Antibody Fv variants against a bacterial glutaredoxin domain-containing protein

The target is a bacterial glutaredoxin domain-containing protein: MKHIIVYVKTGCPWCIGVTNLLKEKGVAHEERNVTQNKAFMDEMVQKSGQSKAPTLDIDGHILADSDKEQVAAYLGL

The starting antibody, numbered sequentially along each chain: VH: QVQLVQSGAEVKKPGASVKVSCKAFGYTLDFQAIHWVRQAPGQGLEWVGWIIPDFGITNYAQKFQGRVTMTRDTSISTAYMELSRLRSDDTAVYYCARENWLTYALEIWGQGTMVTVSS VL: DIQMTQSPSSVSASVGDRVTIACRASESIRHKLNWYQQRPGKAPQLLIYATDFLDSGVPSRFSGSGSGTDFTLTINSLQPEDFATYYCQQDAKKPFTFGGGTKLEIK

Folding the sequences together gives this model.
Amino acid sequence: MKHIIVYVKTGCPWCIGVTNLLKEKGVAHEERNVTQNKAFMDEMVQKSGQSKAPTLDIDGHILADSDKEQVAAYLGL
Amino acid sequence: QVQLVQSGAEVKKPGASVKVSCKAFGYTLDFQAIHWVRQAPGQGLEWVGWIIPDFGITNYAQKFQGRVTMTRDTSISTAYMELSRLRSDDTAVYYCARENWLTYALEIWGQGTMVTVSS
Amino acid sequence: DIQMTQSPSSVSASVGDRVTIACRASESIRHKLNWYQQRPGKAPQLLIYATDFLDSGVPSRFSGSGSGTDFTLTINSLQPEDFATYYCQQDAKKPFTFGGGTKLEIK
């Protein structure tokens, strides 16, 4: 029961790469679009210390400024 | 048209401080970081630090830690870099640059501000 | 800090030549490598971001390649306006360091 939050920006190609990877592998996740919601931007910045997307929160472990290769490696996909 | 316009050239003595301004036109300072990059005469580019204007979050290269302060005033859409305890090897052109919102590369640059430190 | 090493420090070439500039990072920066052009007396201008994406308005004669630690900027048909200094920069890990630059001179 892994709780995964993906902070994304509208139009971000690396964000699309990560969310496509998770969907293709059947990995449940919640997407929080920081472009459309200031509270989500505040969360991402507070968790990662930066404003770069995508940023993942995987059961409290933060993968900031990530891409699909880093996410796959962390999750063993 | 998005532009960053910097304050004019400065001449300072060793031990003084300088504060360079960087005013944004065509948009309001937001969450896109403003970077400061300097270039000594005849030399390469050196990253000084950055500020995320909406949050006031800063990060400085270690060699400037303790001497540089980056701030902003969002009401006038202006970022600032202050460098203290100046010495002759701080003589450089200081650029502000805004990162692209999605790619983070430094897409928009100010014209540069020459800071000369001499006795 | 991640050190960025450019080579050569200068290159002399003729209009129409193919020019290649190398940039090496002291540790993996994945794809997070940008290229800038600086003409004498001017601010730098972005050419390429994320290794191989051209910034808007950059001529297609410019291209980038590489991954991990080894990166290349290529100009496939050198034009007179390409006379400038070129800098790589990593944006993977703060501080976001630049290479030492490559000055391109036209023979």
């Amino acid at each position: 029961m892994k709780h995964i939050i993906v902070y994304v920006k509208t139009g971000c190609p690396w964000c699309i790469g990560v969310t496509n990877l998770l969907k293709e592998k059947g990995v449940a996740h919640e997407e929080r679009n920081v472009t459309q919601n200031k509270a989500f931007m505040d969360e991402m910045v507070q968790k990662s210390g930066q404003s770069k997307a995508p940023t993942l929160d995987i059961d409290g472990h933060i993968l900031a400024d990530s891409d699909k290769e880093q996410v796959a490696a962390y999750l063993g996909l | 048209q998005v532009q960053l316009v910097q304050s004019g050239a400065e001449v300072k003595k060793p031990g003084a401080s300088v504060k360079v301004s960087c005013k944004a036109f065509g948009y309001t300072l937001d969450f896109q970081a403003i970077h400061w990059v300097r270039q000594a005469p005849g030399q390469g580019l050196e990253w000084v630090g950055w500020i995320i204007p909406d949050f006031g979050i800063t990060n400085y290269a270690q060699k400037f830690q303790g001497r540089v302060t980056m701030t902003r005033d969002t009401s006038i859409s202006t970022a600032y870099m202050e460098l203290s305890r100046l010495r002759s090897d701080d003589t450089a052109v200081y650029y502000c640059a805004r990162e692209n919102w999605l790619t983070y590369a430094l897409e928009i640059w100010g014209q540069g501000t020459m800071v000369t430190v001499s006795s | 800090d991640i050190q960025m090493t450019q080579s050569p420090s200068s290159v002399s070439a003729s209009v129409g030549d193919r020019v290649t500039i190398a940039c090496r990072a002291s540790e993996s920066i994945r794809h997070k490598l940008n290229w800038y052009q600086q003409r004498p007396g001017k601010a730098p201008q972005l050419l390429i971001y994320a290794t191989d994406f051209l910034d808007s308005g950059v001529p297609s004669r410019f291209s980038g390649s590489g991954s991990g630690t080894d990166f290349t900027l290529t100009i496939n048909s050198l034009q007179p306006e390409d006379f400038a200094t070129y800098y790589c920069q990593q944006d993977a890990k703060k501080p976001f360091t630049f290479g030492g630059g490559t000055k391109l001179e036209i023979k």

All structures here, and all verdicts on whether binding rises, falls or holds, are computed rather than measured.

Does heavy-chain F31Y, at a CDR-H1 ring that rests on target M41, give better affinity than the starting design has?

Prediction: Yes, better affinity, and this design becomes the current lead. The tyrosine keeps target M41, reaches V45, and hydrogen-bonds to K38, D42 and, through its backbone, S51. The added hydroxyl probably suits this helix, where charged residues border a hydrophobic patch.

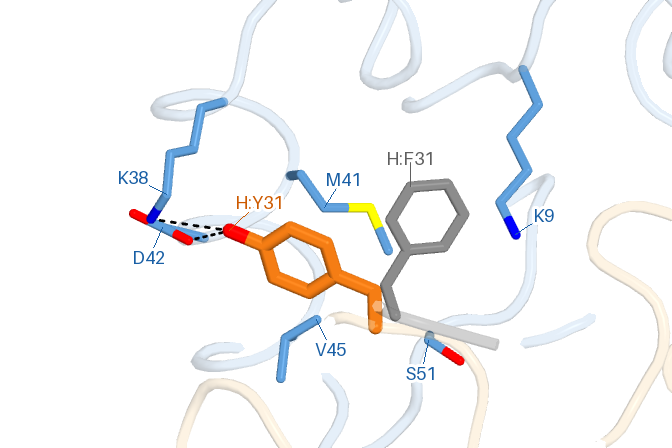
Heavy-chain F31Y, with the old side chain gray, the new one orange, and target residues including K38, M41 and D42 blue. Only one of the repeated predictions is pictured each time, with dashes for its possible hydrogen bonds; the description keeps to bonds found in a majority of the models.

Heavy-chain D30G and light-chain T51I alter CDR-H1 and CDR-L2 residues with no lasting target contact. Do they render the antibody less effective at binding?

Prediction: No, more effective, and both join the current lead. Neither new residue engages the target. Heavy-chain D54 loses both a salt bridge to target K38 and a repulsion with D42, and heavy-chain E99 loses a hydrogen bond to target S51. These contacts do not clearly explain the gain.

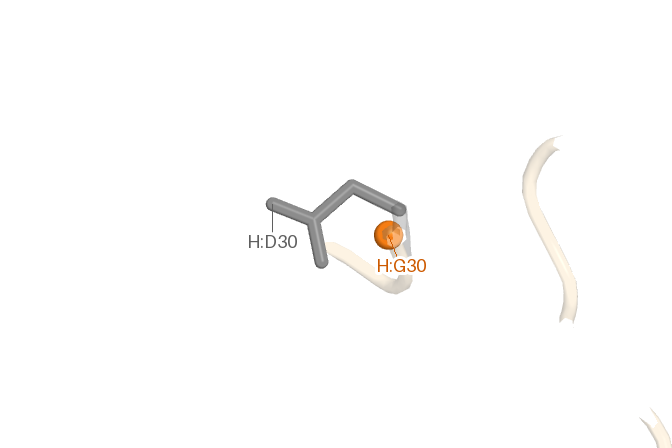
Heavy-chain D30G, with no target residue near enough to draw.

Heavy-chain E99I/T103V changes two CDR-H3 residues, the first grazing target S51 and K52, the second W14. Would dropping this design mean missing a better binder?

Prediction: No, drop it; binding declines sharply. Heavy-chain V103 settles against target W14, but heavy-chain Y104 loses its hydrogen bonds to target K9 and A53. Removing an acid near target K52 may be costly, though the two mutations are not separated.

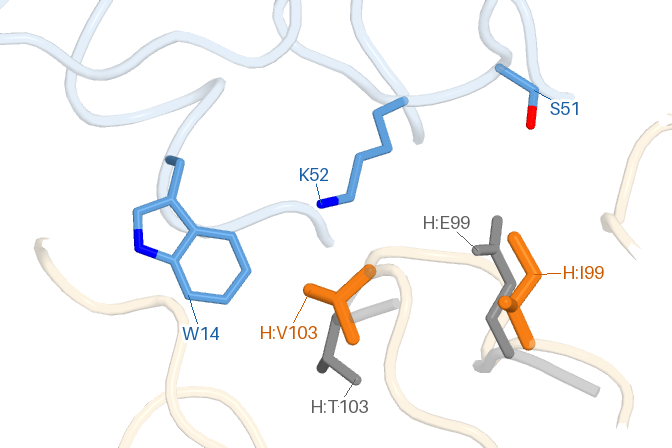
Heavy-chain E99I/T103V beside target W14, S51 and K52.

Judge heavy-chain W50Y/Y104D with light-chain K94S. The tryptophan and lysine only brush target G49 and Q50, while the tyrosine lies against target K52 and hydrogen-bonds to K9 and the A53 backbone. Does binding drop?

Prediction: No, it holds steady, and the current lead stays. Heavy-chain D104 loses both bonds and sits near the like-charged target D65. Heavy-chain E99, however, gains a salt bridge to target K52 and a hydrogen bond to S51, which may compensate.

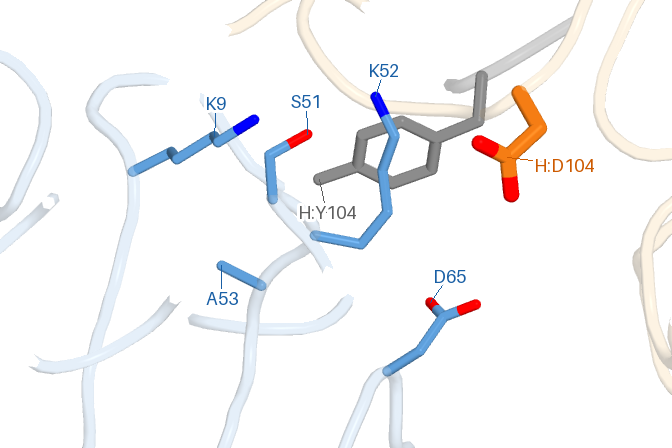
Heavy-chain Y104D among target K9, K52, A53 and D65.

Heavy-chain Y31F/W101R comes with light-chain R30L. The tyrosine bonds to target K38 and D42, the tryptophan covers target K9 and M41, and the CDR-L1 arginine pairs with target D67 while bonding to D65 and Q70. Does affinity improve on the current lead?

Prediction: No, far poorer affinity, so the design is discarded. No reliable bound arrangement emerges, leaving its contacts unknown. Lost polar bonds and a new positive charge near target K9 are plausible causes.

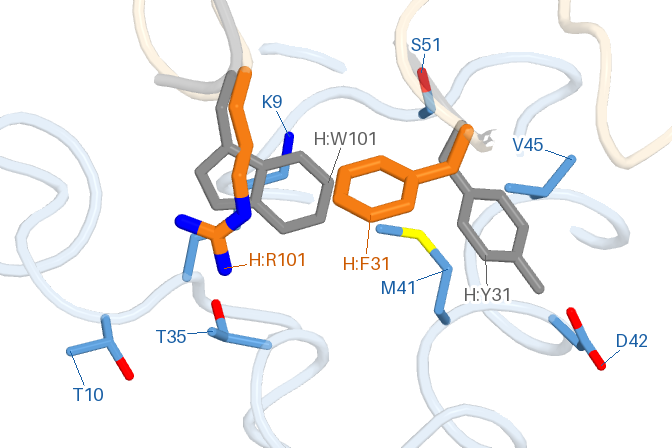
Heavy-chain Y31F/W101R laid onto the earlier design's pose, near target K9, M41 and D42.

Heavy-chain Y104K replaces the ring contacting target K9, K52 and A53, and light-chain A50V enlarges a CDR-L2 residue against target W14. Do they make binding less effective?

Prediction: No, equally effective, and neither is kept. The valine still meets target W14, while the lysine bonds to target Q50 and forms a salt bridge with D65. Heavy-chain E99 again pairs with target K52, which may help explain why either charge is tolerated in place of the tyrosine.

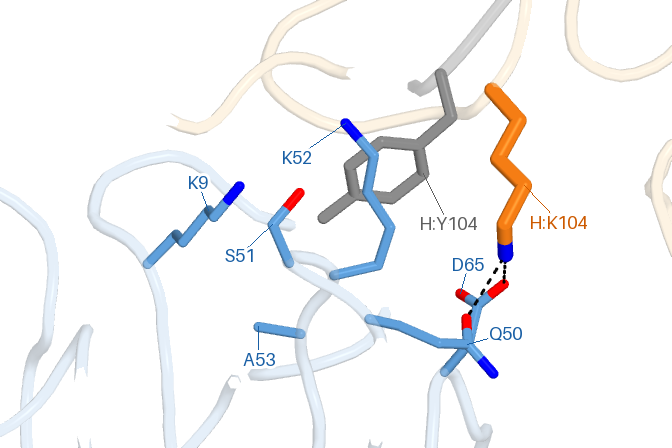
Heavy-chain Y104K with target Q50, K52 and D65.

Heavy-chain E99T/L102T comes with light-chain D91N. Both acids lightly touch target K52, and the leucine nestles against target K9, G11 and C12. Would skipping this design mean missing a better binder?

Prediction: No, skip it; binding declines steeply. Heavy-chain T99 makes no stable contact, and heavy-chain T102 misses target G11. Less negative charge around target K52 and looser packing could both contribute.

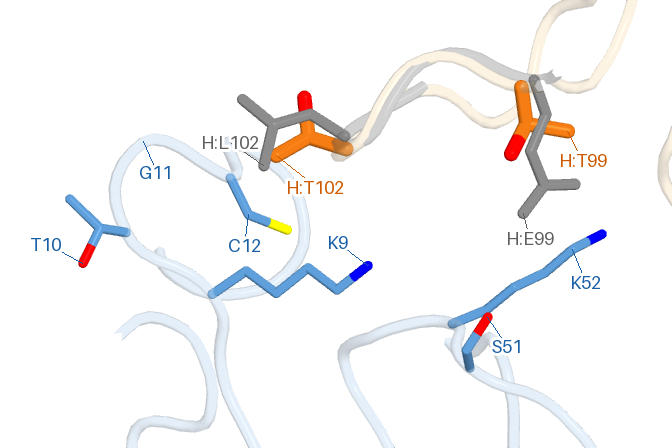
Heavy-chain E99T/L102T near target K9, G11, C12 and K52.

Judge light-chain A92N, at a CDR-L3 position with no persistent target contact: does binding drop?

Prediction: No, it holds steady, and the current lead keeps alanine. The asparagine finds no target partner either, which probably explains the indifference.

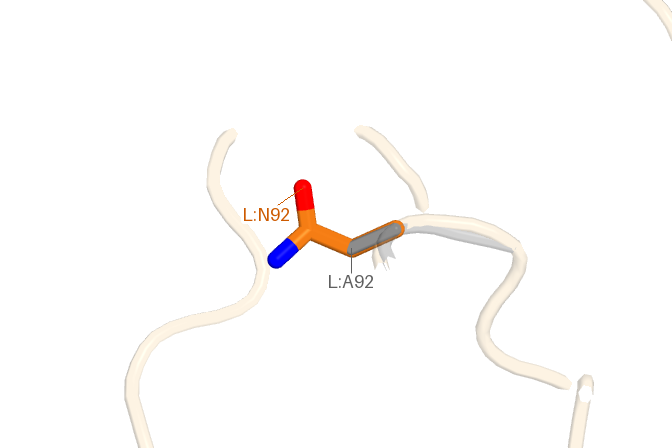
Light-chain A92N, with no target residue close enough to show.

Heavy-chain E99S/Y104Q alters two residues beside target K52, and light-chain H31F replaces a CDR-L1 histidine that lies against and hydrogen-bonds to target W14. Does this design have better affinity than the current lead?

Prediction: No, much poorer affinity, and it is set aside. The phenylalanine touches target W14 but cannot make the hydrogen bond. The glutamine keeps target K52 without the bonds to K9 and A53, and the serine makes no lasting contact. Perhaps the missing acid can no longer make up for losing the tyrosine.

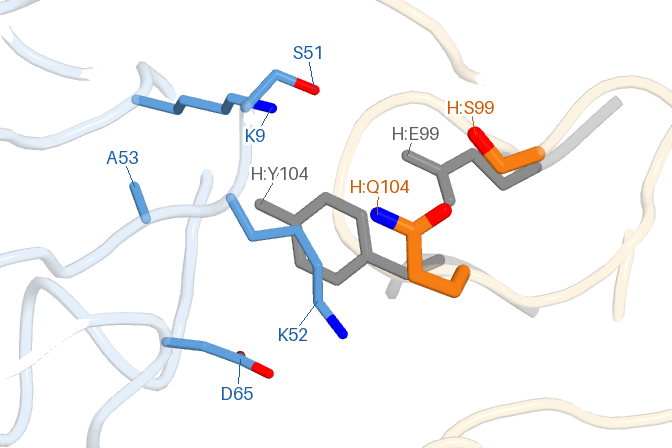
Heavy-chain E99S/Y104Q beside target K9, S51, K52 and A53.

Heavy-chain E99S/W101Y changes the acid skimming target S51 and K52 and the ring covering target K9 and M41. Does it render the antibody less effective at binding?

Prediction: Yes, less effective, so the current lead stands. The new tyrosine keeps a backbone hydrogen bond to target K9 and adds a bond to T35. The serine loses touch with the target, and heavy-chain Y104 loses its bonds to target K9 and A53. This design alone cannot assign the blame.

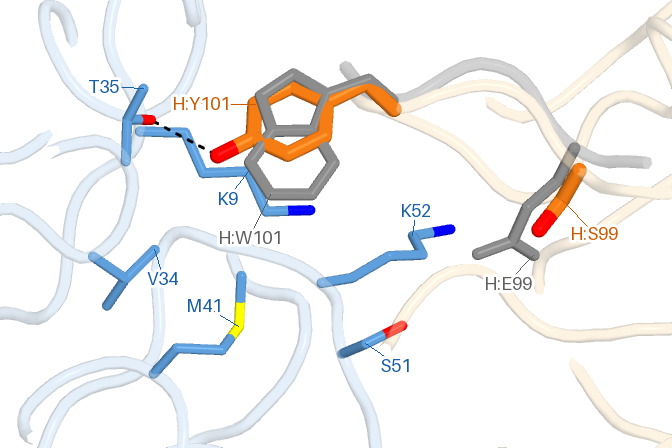
Heavy-chain E99S/W101Y with target K9, T35, M41 and K52.

Heavy-chain W101Y alone changes that same ring on target K9 and M41. Would leaving it out mean missing a better binder?

Prediction: No, it binds about the same and is not adopted. Tyrosine preserves both contacts and hydrogen-bonds to target T35, so either aromatic seems adequate. That points to heavy-chain E99S as the likely liability in the previous design.

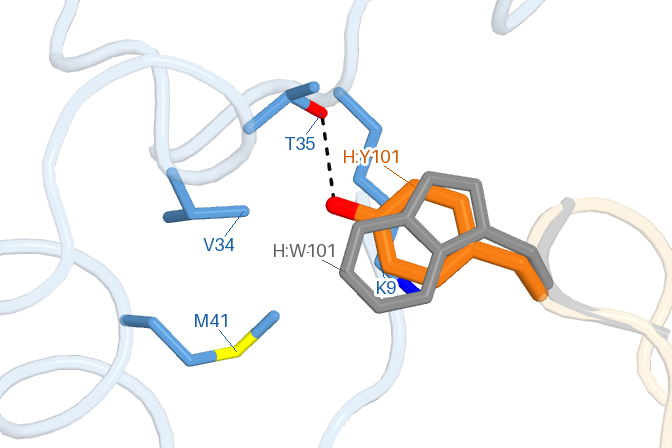
Heavy-chain W101Y near target K9, T35 and M41.

Judge heavy-chain I52S, where the CDR-H2 isoleucine leans on target Q50: does binding drop?

Prediction: No, it holds steady, and the current lead is unchanged. The smaller serine gives up the contact, suggesting that hydrophobic packing against this polar loop residue contributes little.

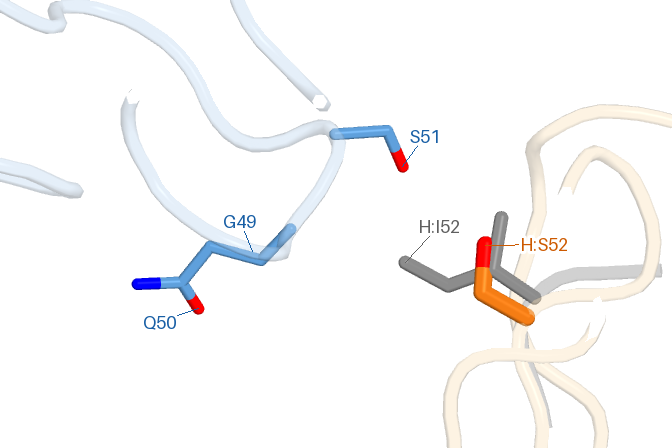
Heavy-chain I52S beside target G49, Q50 and S51.

Heavy-chain Y31N/L102I/Y104H changes the tyrosine bonded to target K38 and D42, the leucine on target K9, G11 and C12, and the tyrosine against target K52. Does it give better affinity than the current lead has?

Prediction: No, poorer affinity, and nothing carries forward. The asparagine retains only target M41, the isoleucine misses target G11, and the histidine retains only target K52. Thinner contact with the helix is a plausible cause, though all three mutations may share the cost.

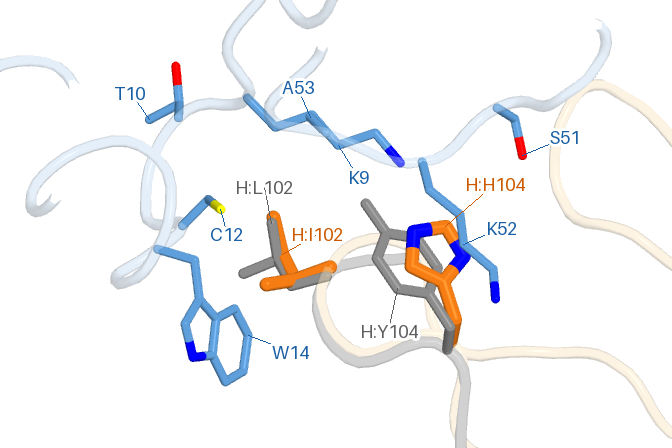
Heavy-chain L102I/Y104H among target K9, C12, K52 and A53.

Heavy-chain Y31I and light-chain R30T replace the tyrosine on target K38, M41, D42 and V45 and the arginine holding target D65, D67 and Q70. Do they make binding less effective?

Prediction: Yes, far less effective, and both are rejected. The antibody shifts on the target, with the isoleucine merely grazing target T35 and the threonine finding no stable partner. Shortening two likely anchors at once probably unsettles the whole arrangement.

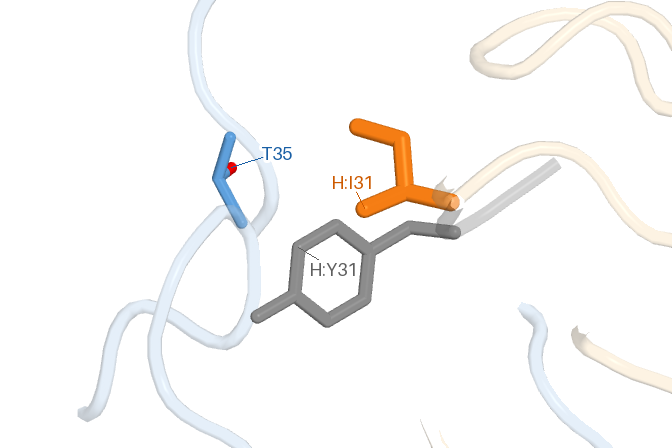
Heavy-chain Y31I near target T35, with the old binder laid onto the new pose.

Heavy-chain D54K/E99D comes with light-chain I29V. Of the old residues, only the glutamate reaches the target, lightly touching S51 and K52. Would dropping this design mean missing a better binder?

Prediction: Yes, keep it; it binds better and becomes the current lead. Heavy-chain D99 forms a salt bridge with target K52, which also gains hydrogen bonds from the backbones of heavy-chain N100 and T103. The shorter acid may let CDR-H3 close around that lysine, although no mutation is isolated. The gain comes even though heavy-chain K54 sits near the like-charged target K38, to which heavy-chain Y31 no longer hydrogen-bonds.

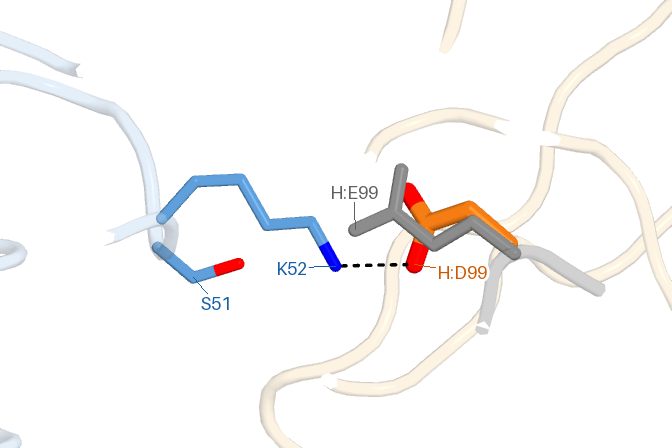
Heavy-chain E99D beside target S51 and K52.

Judge light-chain F53M, at a CDR-L2 ring resting on target P13: does binding drop?

Prediction: No, it holds steady, and phenylalanine stays. Methionine lies against target W14 instead, apparently trading one hydrophobic contact for another of similar worth.

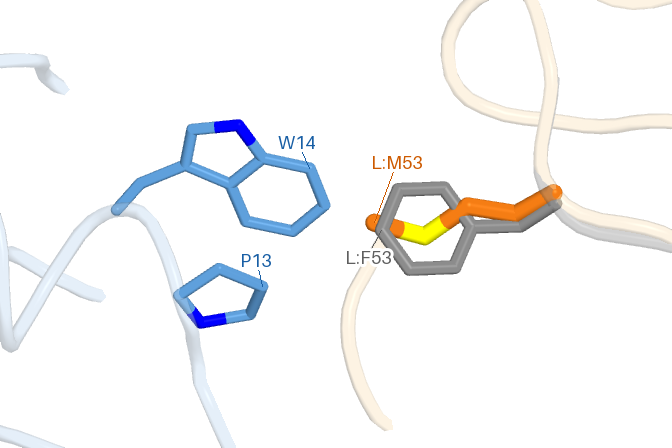
Light-chain F53M with target P13 and W14.

Heavy-chain D99R and light-chain R30S replace the salt-bridge partners of target K52 and D67, respectively. Do they give better affinity than the current lead has?

Prediction: No, far poorer affinity, and neither is retained. The new arginine hydrogen-bonds to target S51 but puts positive charge against K52. The serine hydrogen-bonds to target D67 without the charge pairing or the Q70 contact. Losing both salt bridges is the likely reason.

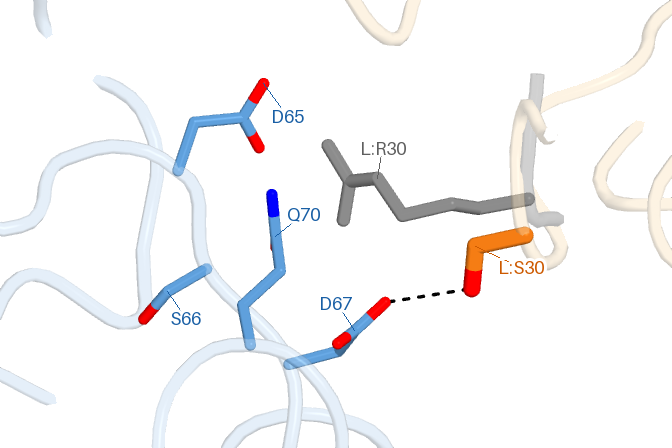
Light-chain R30S near target D65, S66, D67 and Q70.

The best design overall carries heavy-chain D30G/F31Y/D54K/E99D and light-chain I29V/T51I, and is predicted to bind far better than the start. Its sequence: VH: QVQLVQSGAEVKKPGASVKVSCKAFGYTLGYQAIHWVRQAPGQGLEWVGWIIPKFGITNYAQKFQGRVTMTRDTSISTAYMELSRLRSDDTAVYYCARDNWLTYALEIWGQGTMVTVSS VL: DIQMTQSPSSVSASVGDRVTIACRASESVRHKLNWYQQRPGKAPQLLIYAIDFLDSGVPSRFSGSGSGTDFTLTINSLQPEDFATYYCQQDAKKPFTFGGGTKLEIK

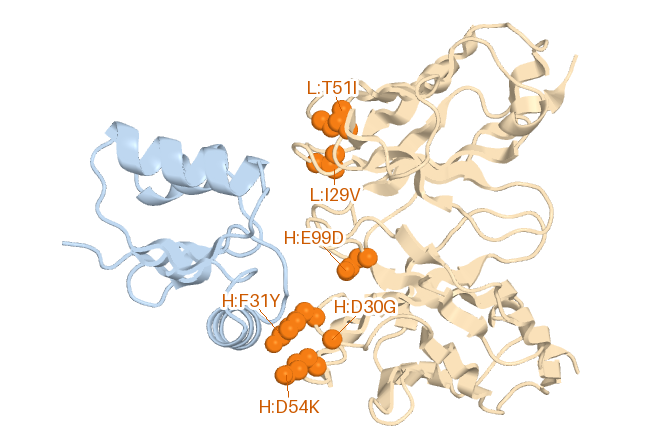
The final complex, with the target pale blue, the antibody pale orange and side chains that differ from the start as orange spheres.

The predictions favor tyrosine at heavy-chain 31, with its ring on target M41 and a hydrogen bond to D42; this is the only gain traced to a single mutation. They also favor complementary charges: an acid at heavy-chain 99 facing target K52, aspartate in the best design, and arginine at light-chain 30 facing target D67 and Q70. Light-chain K32 pairs with target D65 but is never varied.

Around these, the favored interface has tryptophan or tyrosine at heavy-chain 101 on target K9 and M41, heavy-chain L102 on target K9 and C12, and light-chain H31 on target W14. Heavy-chain 52 and light-chain 53 and 92 tolerate the single mutations tried, and heavy-chain 104 accepts aspartate or lysine in designs that keep the acid at heavy-chain 99.

The changes to avoid are removing that acid, replacing heavy-chain Y31 and replacing light-chain R30. Every design that does any of these is predicted to bind worse, though each also carries other mutations.